Biochemist: The target is an ASCH domain-containing protein from Rhodococcus: MIIEVTEKIVRVRESDDLKRLHAEFSAVPPSAVAANVLVTSGLASAVEGDHILVSASALRELAGQSATTQDWSDSYQKMIDYAAGKGWYNPAADTIRVHIEVATTHHSE

The starting binder is a nanobody, numbered sequentially along its chain: QVQLQESGGGLVQTGGSLRLSCKASGRDLGEYRIAWSRQAPGKQREFVASIPWSSGSIYYSGSVKGRFTVSRDNAKETVYLQMNDLKPEDSAVYYCAAGRYSSDRGIPELTFYWGRGTQVTVSS

Co-folded model of the target and the binder:
Amino acid sequence: MIIEVTEKIVRVRESDDLKRLHAEFSAVPPSAVAANVLVTSGLASAVEGDHILVSASALRELAGQSATTQDWSDSYQKMIDYAAGKGWYNPAADTIRVHIEVATTHHSE
Amino acid sequence: QVQLQESGGGLVQTGGSLRLSCKASGRDLGEYRIAWSRQAPGKQREFVASIPWSSGSIYYSGSVKGRFTVSRDNAKETVYLQMNDLKPEDSAVYYCAAGRYSSDRGIPELTFYWGRGTQVTVSS
């Protein structure tokens, strides 16, 4: 699952791949405009250096719209449980600590 | 396409109140979520609150919950941010944004449109 953030759009790609989760920006550190797009979407509460703090409920709502896997919601919960085991899930805030990567190419075609 | 204009910023004393307005104009506003964010000098932009134009959940950041209230007047095409019990740490430029929910070839996305921002300054 990939959270794609641009200076205008937040979108979720590969919603059925629940074995990985990262965010992609055009640059690292993210531009102020791209960080603002993400935060204002409510999908993440903060951008913190090389990671973002993603709302687990907001991500479930957005990613679930394109999910095709049977029992996707249960598999999503297993992904959250895995993140909790790594110490990346904050149950009090309902947030997942998600690593930032540079997008390899903008698709303009 | 939606256009946004913020107003209502200004100077206020600690413990005071302000109400910000975000006038939205355009087609199909019911497909949008309106969000408030803010940015203080030298700090990262932070989420404040969001409200859907139609039915749906209202969200607040933990830093403003209980002090700020977001509301809308659909007849006036306006979203409000009522800010009470203001503190110096609330001083920032406040931005209104509209996120349109859509699906691009089965990929869910939010496309954002931005206002210019309005300055709020809280004096001690």
């Amino acid at each position: 699952m990939i959270i794609e953030v641009t200076e205008k759009i937040v979108r979720v790609r590969e919603s059925d791949d629940l074995k990985r989760l990262h965010a992609e920006f055009s640059a690292v550190p993210p531009s102020a405009v791209a960080a603002n797009v993400l935060v204002t979407s409510g999908l993440a509460s903060a951008v913190e250096g090389d990671h973002i703090l993603v709302s687990a409920s907001a991500l479930r709502e957005l990613a679930g719209q394109s999910a095709t896997t049977q029992d996707w919601s249960d598999s999503y919960q297993k992904m959250i449980d895995y993140a909790a085991g790594k110490g990346w899930y904050n149950p009090a805030a309902d947030t997942i600590r998600v690593h930032i990567e540079v997008a390899t190419t903008h698709h303009s075609e | 396409q939606v256009q946004l204009q913020e107003s209502g910023g200004g100077l206020v004393q600690t413990g005071g109140s302000l109400r910000l307005s975000c006038k939205a104009s355009g087609r199909d506003l019911g497909e949008y979520r309106i969000a408030w964010s803010r940015q203080a000098p030298g700090k990262q932009r932070e989420f404040v609150a969001s409200i859907p134009w139609s039915s749906g959940s209202i969200y607040y950041s933990g830093s403003v919950k209980g002090r700020f209230t977001v509301s809308r007047d659909n007849a006036k095409e306006t979203v409000y941010l009522q800010m009470n019990d203001l503190k110096p740490e609330d001083s920032a430029v406040y931005y209104c944004a509209a996120g349109r929910y859509s699906s691009d070839r089965g990929i869910p996305e939010l496309t954002f449109y931005w206002g210019r921002g309005t300055q709020v300054t809280v004096s001690s």

What is the site like?

Structural biologist: It includes the target's strand I9 to R13, flanked by loop residues K8 and E14 to D16. Helices contribute V37, T40 and S41, along with L62, Q65 and S66. All structures and binding effects here are computed rather than measured.

Biochemist: Does F112S/Y113L, in CDR3, impair binding?

Structural biologist: Yes, predicted binding is impaired, so the starting design stays. Two aromatic rings give way to a small polar side chain and an aliphatic one. Neither design can be placed reliably on the target, so contacts cannot explain the loss.

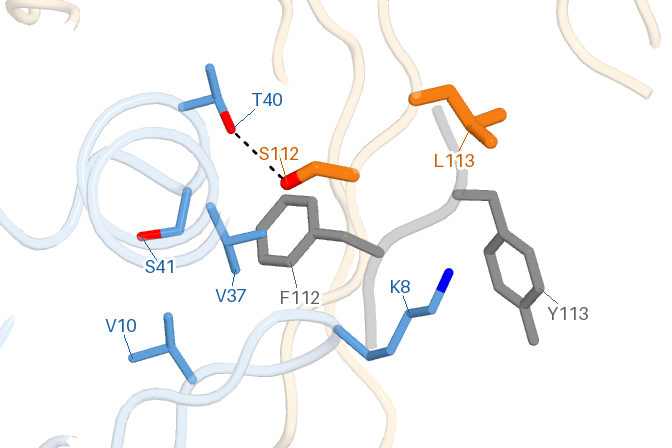
F112S/Y113L, with old side chains gray, new ones orange, and target K8, V10, V37, T40 and S41 blue. Dashes in these pictures mark polar contacts in a single prediction; the discussion ignores those that don't recur across predictions.

Biochemist: Would you expect P108N, also in CDR3, to destabilise the complex?

Structural biologist: Yes, it is likely destabilised, and the change is dropped. Asparagine is more polar and flexible than proline, but both poses are too uncertain to say whether that matters.

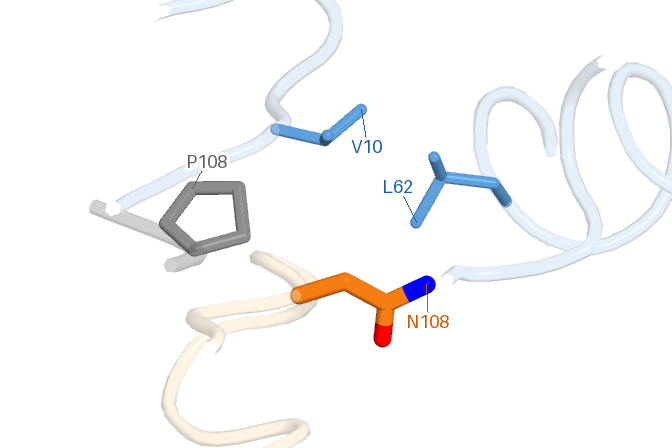
P108N near target V10 and L62, with the old binder laid onto the new pose.

Biochemist: Where does Y59D/T111Y land relative to the starting design?

Structural biologist: Below it in the predictions, so neither change is kept. CDR2 trades a ring for a negative charge while CDR3 gains a ring. There is again no dependable pose to interpret.

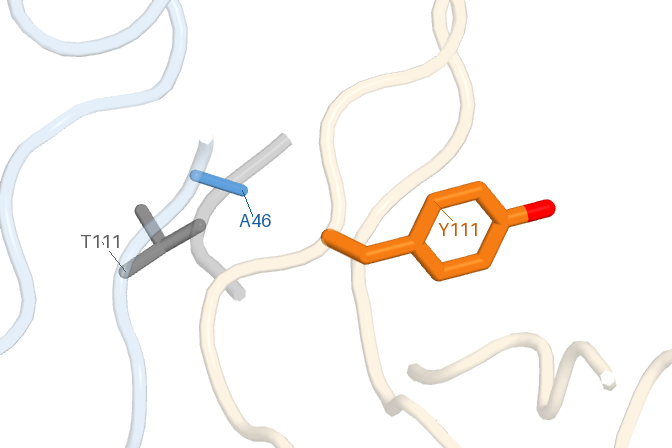
T111Y near target A46, with the old binder laid onto the new pose.

Biochemist: Does I107W/L110Y tighten or loosen the modelled complex?

Structural biologist: It loosens it, and the starting design stands. Two aliphatic CDR3 residues become bulky aromatics, but the binder's placement remains unresolved, as does the cause.

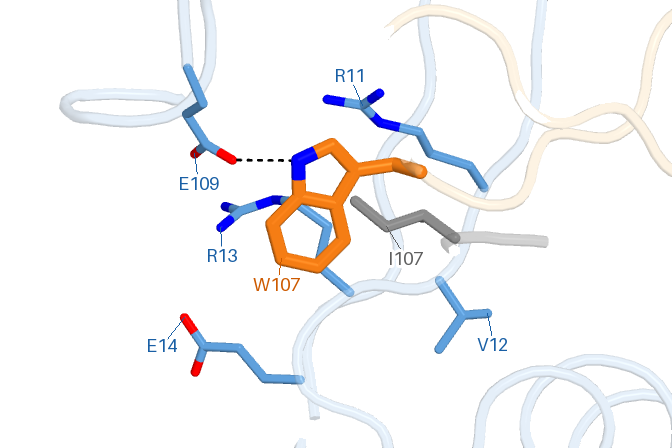
I107W with target R11, V12, R13 and E14.

Biochemist: Does S103L weaken or strengthen the association?

Structural biologist: It is predicted to strengthen it, giving the best design so far. A credible pose emerges, with binder P108, L110 and F112 making backbone hydrogen bonds to target V12, V10 and K8, like an added strand. The new CDR3 leucine only grazes target Q65, so its own contact hardly explains the gain.

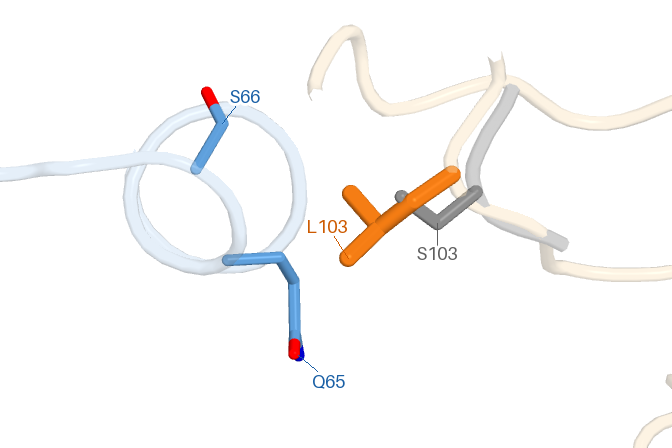
S103L with target Q65 and S66.

Biochemist: With L103 in place, does L103F/F112Y impair binding?

Structural biologist: Yes, predicted binding is severely impaired, and the variant is dropped. Binder F112 had nestled against target V10, V37, T40 and S41, and now no reliable pose remains. A hydroxyl may be awkward in that partly nonpolar patch, or a ring at 103 may be responsible.

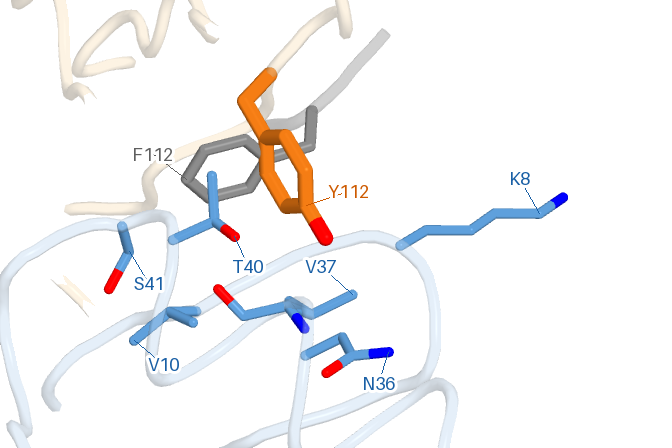
F112Y with target K8, V10, N36, V37, T40 and S41.

Biochemist: Would you expect D104A/F112Y to destabilise the complex?

Structural biologist: Yes, it is likely much less stable, so the S103L design stays. Alanine cannot make binder D104's salt bridge to target R11, and the pose becomes uncertain. Two large losses now share F112Y, which casts suspicion on it without isolating it.

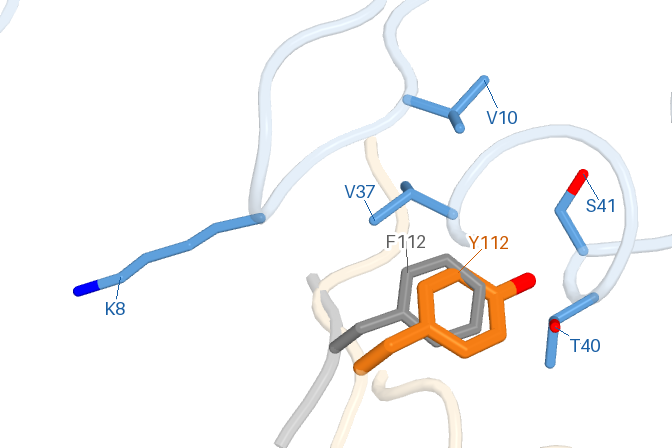
F112Y with target K8, V10, V37, T40 and S41.

Biochemist: Where does L110Y alone land relative to the best design so far?

Structural biologist: About on par in the predictions, and it is not carried forward. Tyrosine keeps the backbone hydrogen bond to target V10 and adds packing against target L62. There seems to be room for a ring, but little benefit.

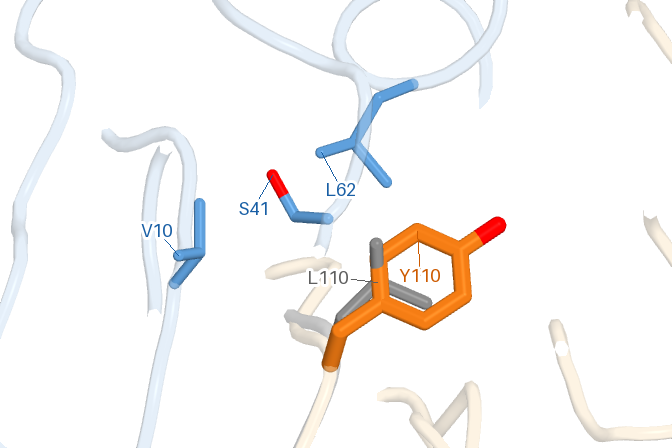
L110Y with target V10, S41 and L62.

Biochemist: Does E109D tighten or loosen the modelled complex?

Structural biologist: It loosens it greatly, so glutamate stays. Binder E109 lies against target I9 and R11 and forms a salt bridge with R11. Aspartate keeps the charge but is one methylene shorter, and the pose is no longer well defined. That suggests reach matters here.

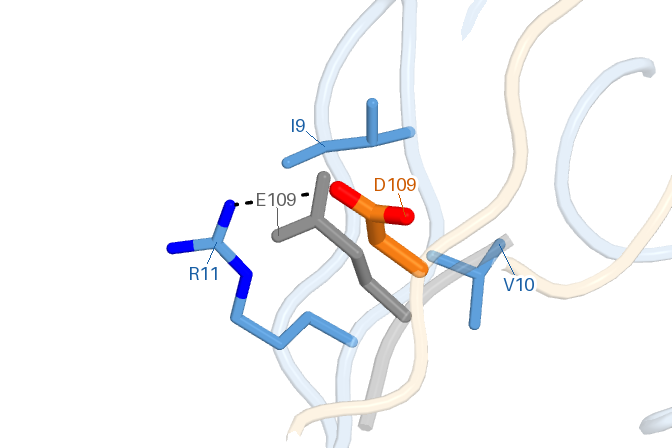
E109D with target I9, V10 and R11.

Biochemist: Does G106L/E109N weaken or strengthen the association?

Structural biologist: It weakens the predicted association sharply and is discarded. Binder G106 had only brushed target S66, while E109 paired with target R11; the variant has no trustworthy pose. Asparagine lacks both glutamate's length and its charge, which fits the aspartate result, though losing the flexible glycine may contribute.

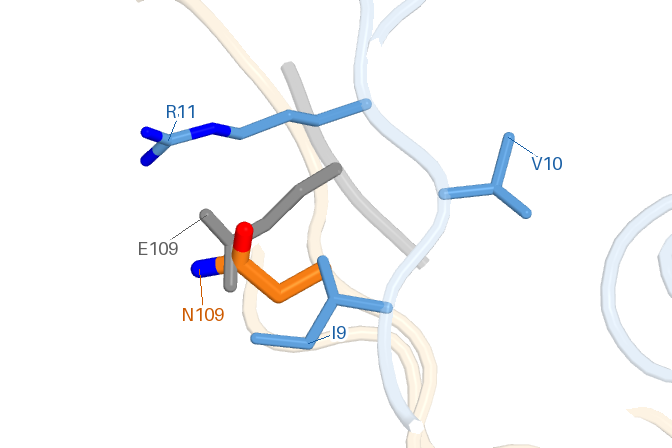
E109N with target I9, V10 and R11.

Biochemist: Does P108V/L110I impair binding?

Structural biologist: No, predicted binding improves greatly, making this the best design so far. Both positions keep their backbone hydrogen bonds. Proline rested against target L62 and S66, whereas valine meets V12 and L62, and isoleucine adds its own contact with L62. Binder G106 gains backbone hydrogen bonds to target E14 and S15, although binder Y101 loses target Q65 and binder D104 loses its salt bridge.

Beta-branched residues favor an extended backbone, so they plausibly suit pairing with the target's strand. Neither change can be credited separately.

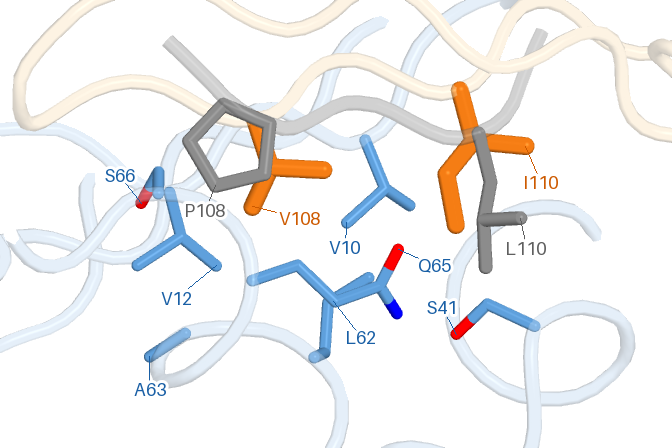
P108V/L110I with target V10, V12, S41, L62, A63, Q65 and S66.

Biochemist: Would you expect Y101F/T111R to destabilise that complex?

Structural biologist: Yes, it is likely destabilised, and both CDR3 changes are dropped. Phenylalanine still meets target L62, but arginine touches only target I9, where threonine also touched K8. A positive charge may be unwelcome near that lysine. Binder L103 also loses target Q65, and binder G106 loses its bonds to the backbone of target E14 and S15, so the cause may be less local.

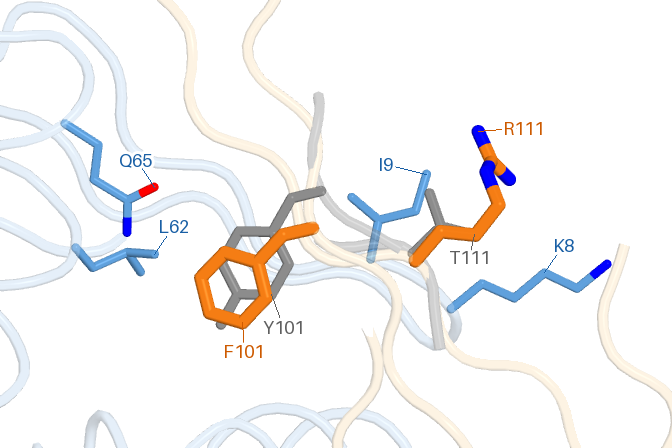
Y101F/T111R with target K8, I9, L62 and Q65.

Biochemist: Where does F112W land relative to the best design so far?

Structural biologist: It is predicted to be roughly level, so phenylalanine stays. Tryptophan retains the backbone bond to target K8 and the packing against T40 and S41, but loses V10 and V37. A larger ring is apparently tolerated, so size alone is unlikely to explain the F112Y variants.

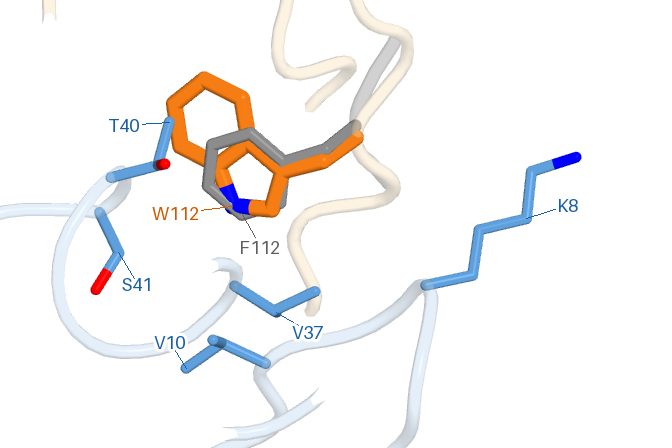
F112W with target K8, V10, V37, T40 and S41.

Biochemist: Does G99L/R105P, in CDR3, tighten or loosen the modelled complex?

Structural biologist: It tightens it and becomes the best design so far. Glycine had no consistent contact, while leucine just reaches target T40 and S41. Arginine lay against target T68, while proline only skims S66 and T68. Binder F112 gains packing with target K8, and binder T111 loses target I9. These modest shifts explain little; both changes restrict the backbone and might steady the loop.

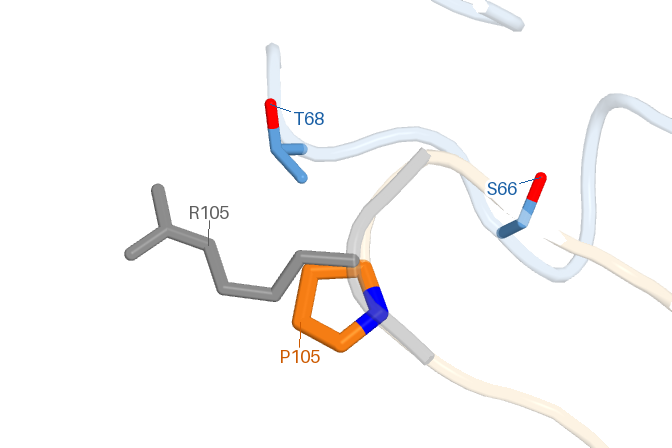
R105P with target S66 and T68.

Biochemist: Does P105V/I107N weaken or strengthen the association?

Structural biologist: It is predicted to do neither, and is not adopted. Valine skims the same residues as proline. At 107, asparagine keeps isoleucine's contact with target R13, loses R11, and adds a backbone hydrogen bond with target S66. The effects may offset each other, and proline itself appears dispensable.

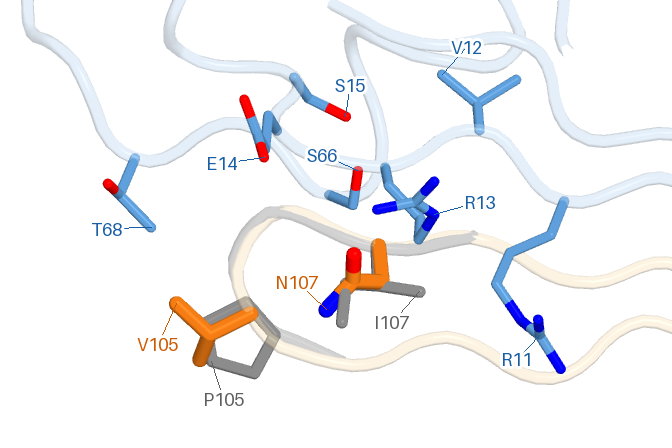
P105V/I107N with target R11 to S15, S66 and T68.

Biochemist: Does G106Q impair binding?

Structural biologist: No, predicted binding is left about the same, and glycine stays. The backbone bonds to target E14, S15 and S66 persist, and glutamine adds contact with target D16. This position seems to work mainly through its backbone.

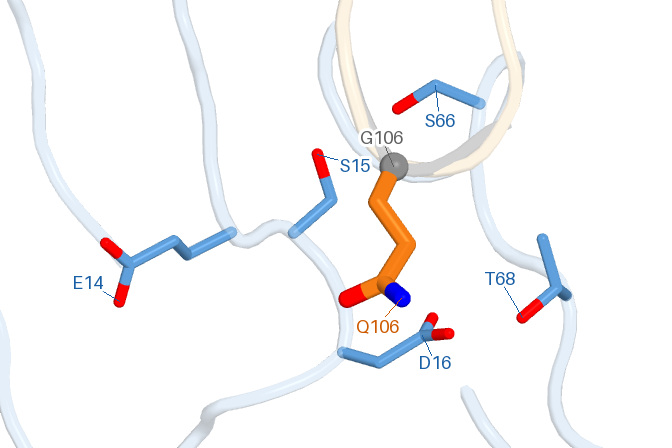
G106Q with target E14, S15, D16, S66 and T68.

Biochemist: Which design is best overall?

Structural biologist: The one carrying G99L/S103L/R105P/P108V/L110I, which has a confidently modelled interface and is predicted to bind far better than the start: QVQLQESGGGLVQTGGSLRLSCKASGRDLGEYRIAWSRQAPGKQREFVASIPWSSGSIYYSGSVKGRFTVSRDNAKETVYLQMNDLKPEDSAVYYCAALRYSLDPGIVEITFYWGRGTQVTVSS

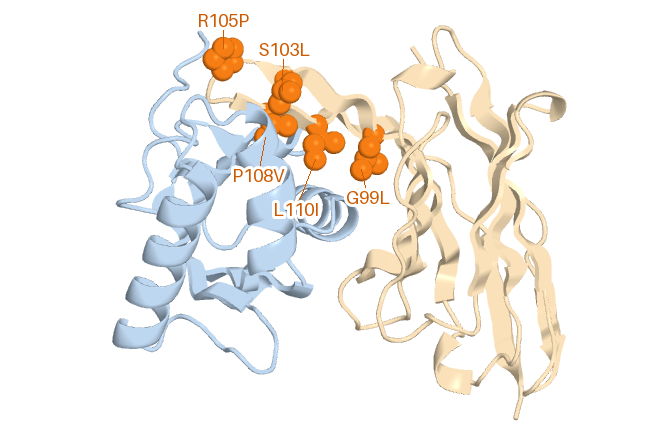
The final complex, with the target pale blue, the binder pale orange, and side chains that differ from the start as orange spheres.

Biochemist: What does this target want from a binder?

Structural biologist: The predictions favor a CDR3 that runs alongside the target's strand, with binder 108, 110 and 112 bonding to the backbone of target V12, V10 and K8, and binder 106 holding the adjoining loop. They favor beta-branched hydrophobic residues together at 108 and 110 against target L62, glutamate at 109 to reach target R11, and phenylalanine or tryptophan at 112 against target T40 and S41. Leucine at 103 helps, as does the L99 and P105 pair, for less clear reasons. Around this core, binder Y101 meets target L62, binder Y59 bonds to target E61, and framework W114 covers target N36, V37 and T40.

The predictions argue against shortening E109, and suggest caution with tyrosine at 112 or arginine at 111, though those two appear only alongside other changes. Extra contact alone, as from tyrosine at 110 or glutamine at 106, brings no clear predicted gain.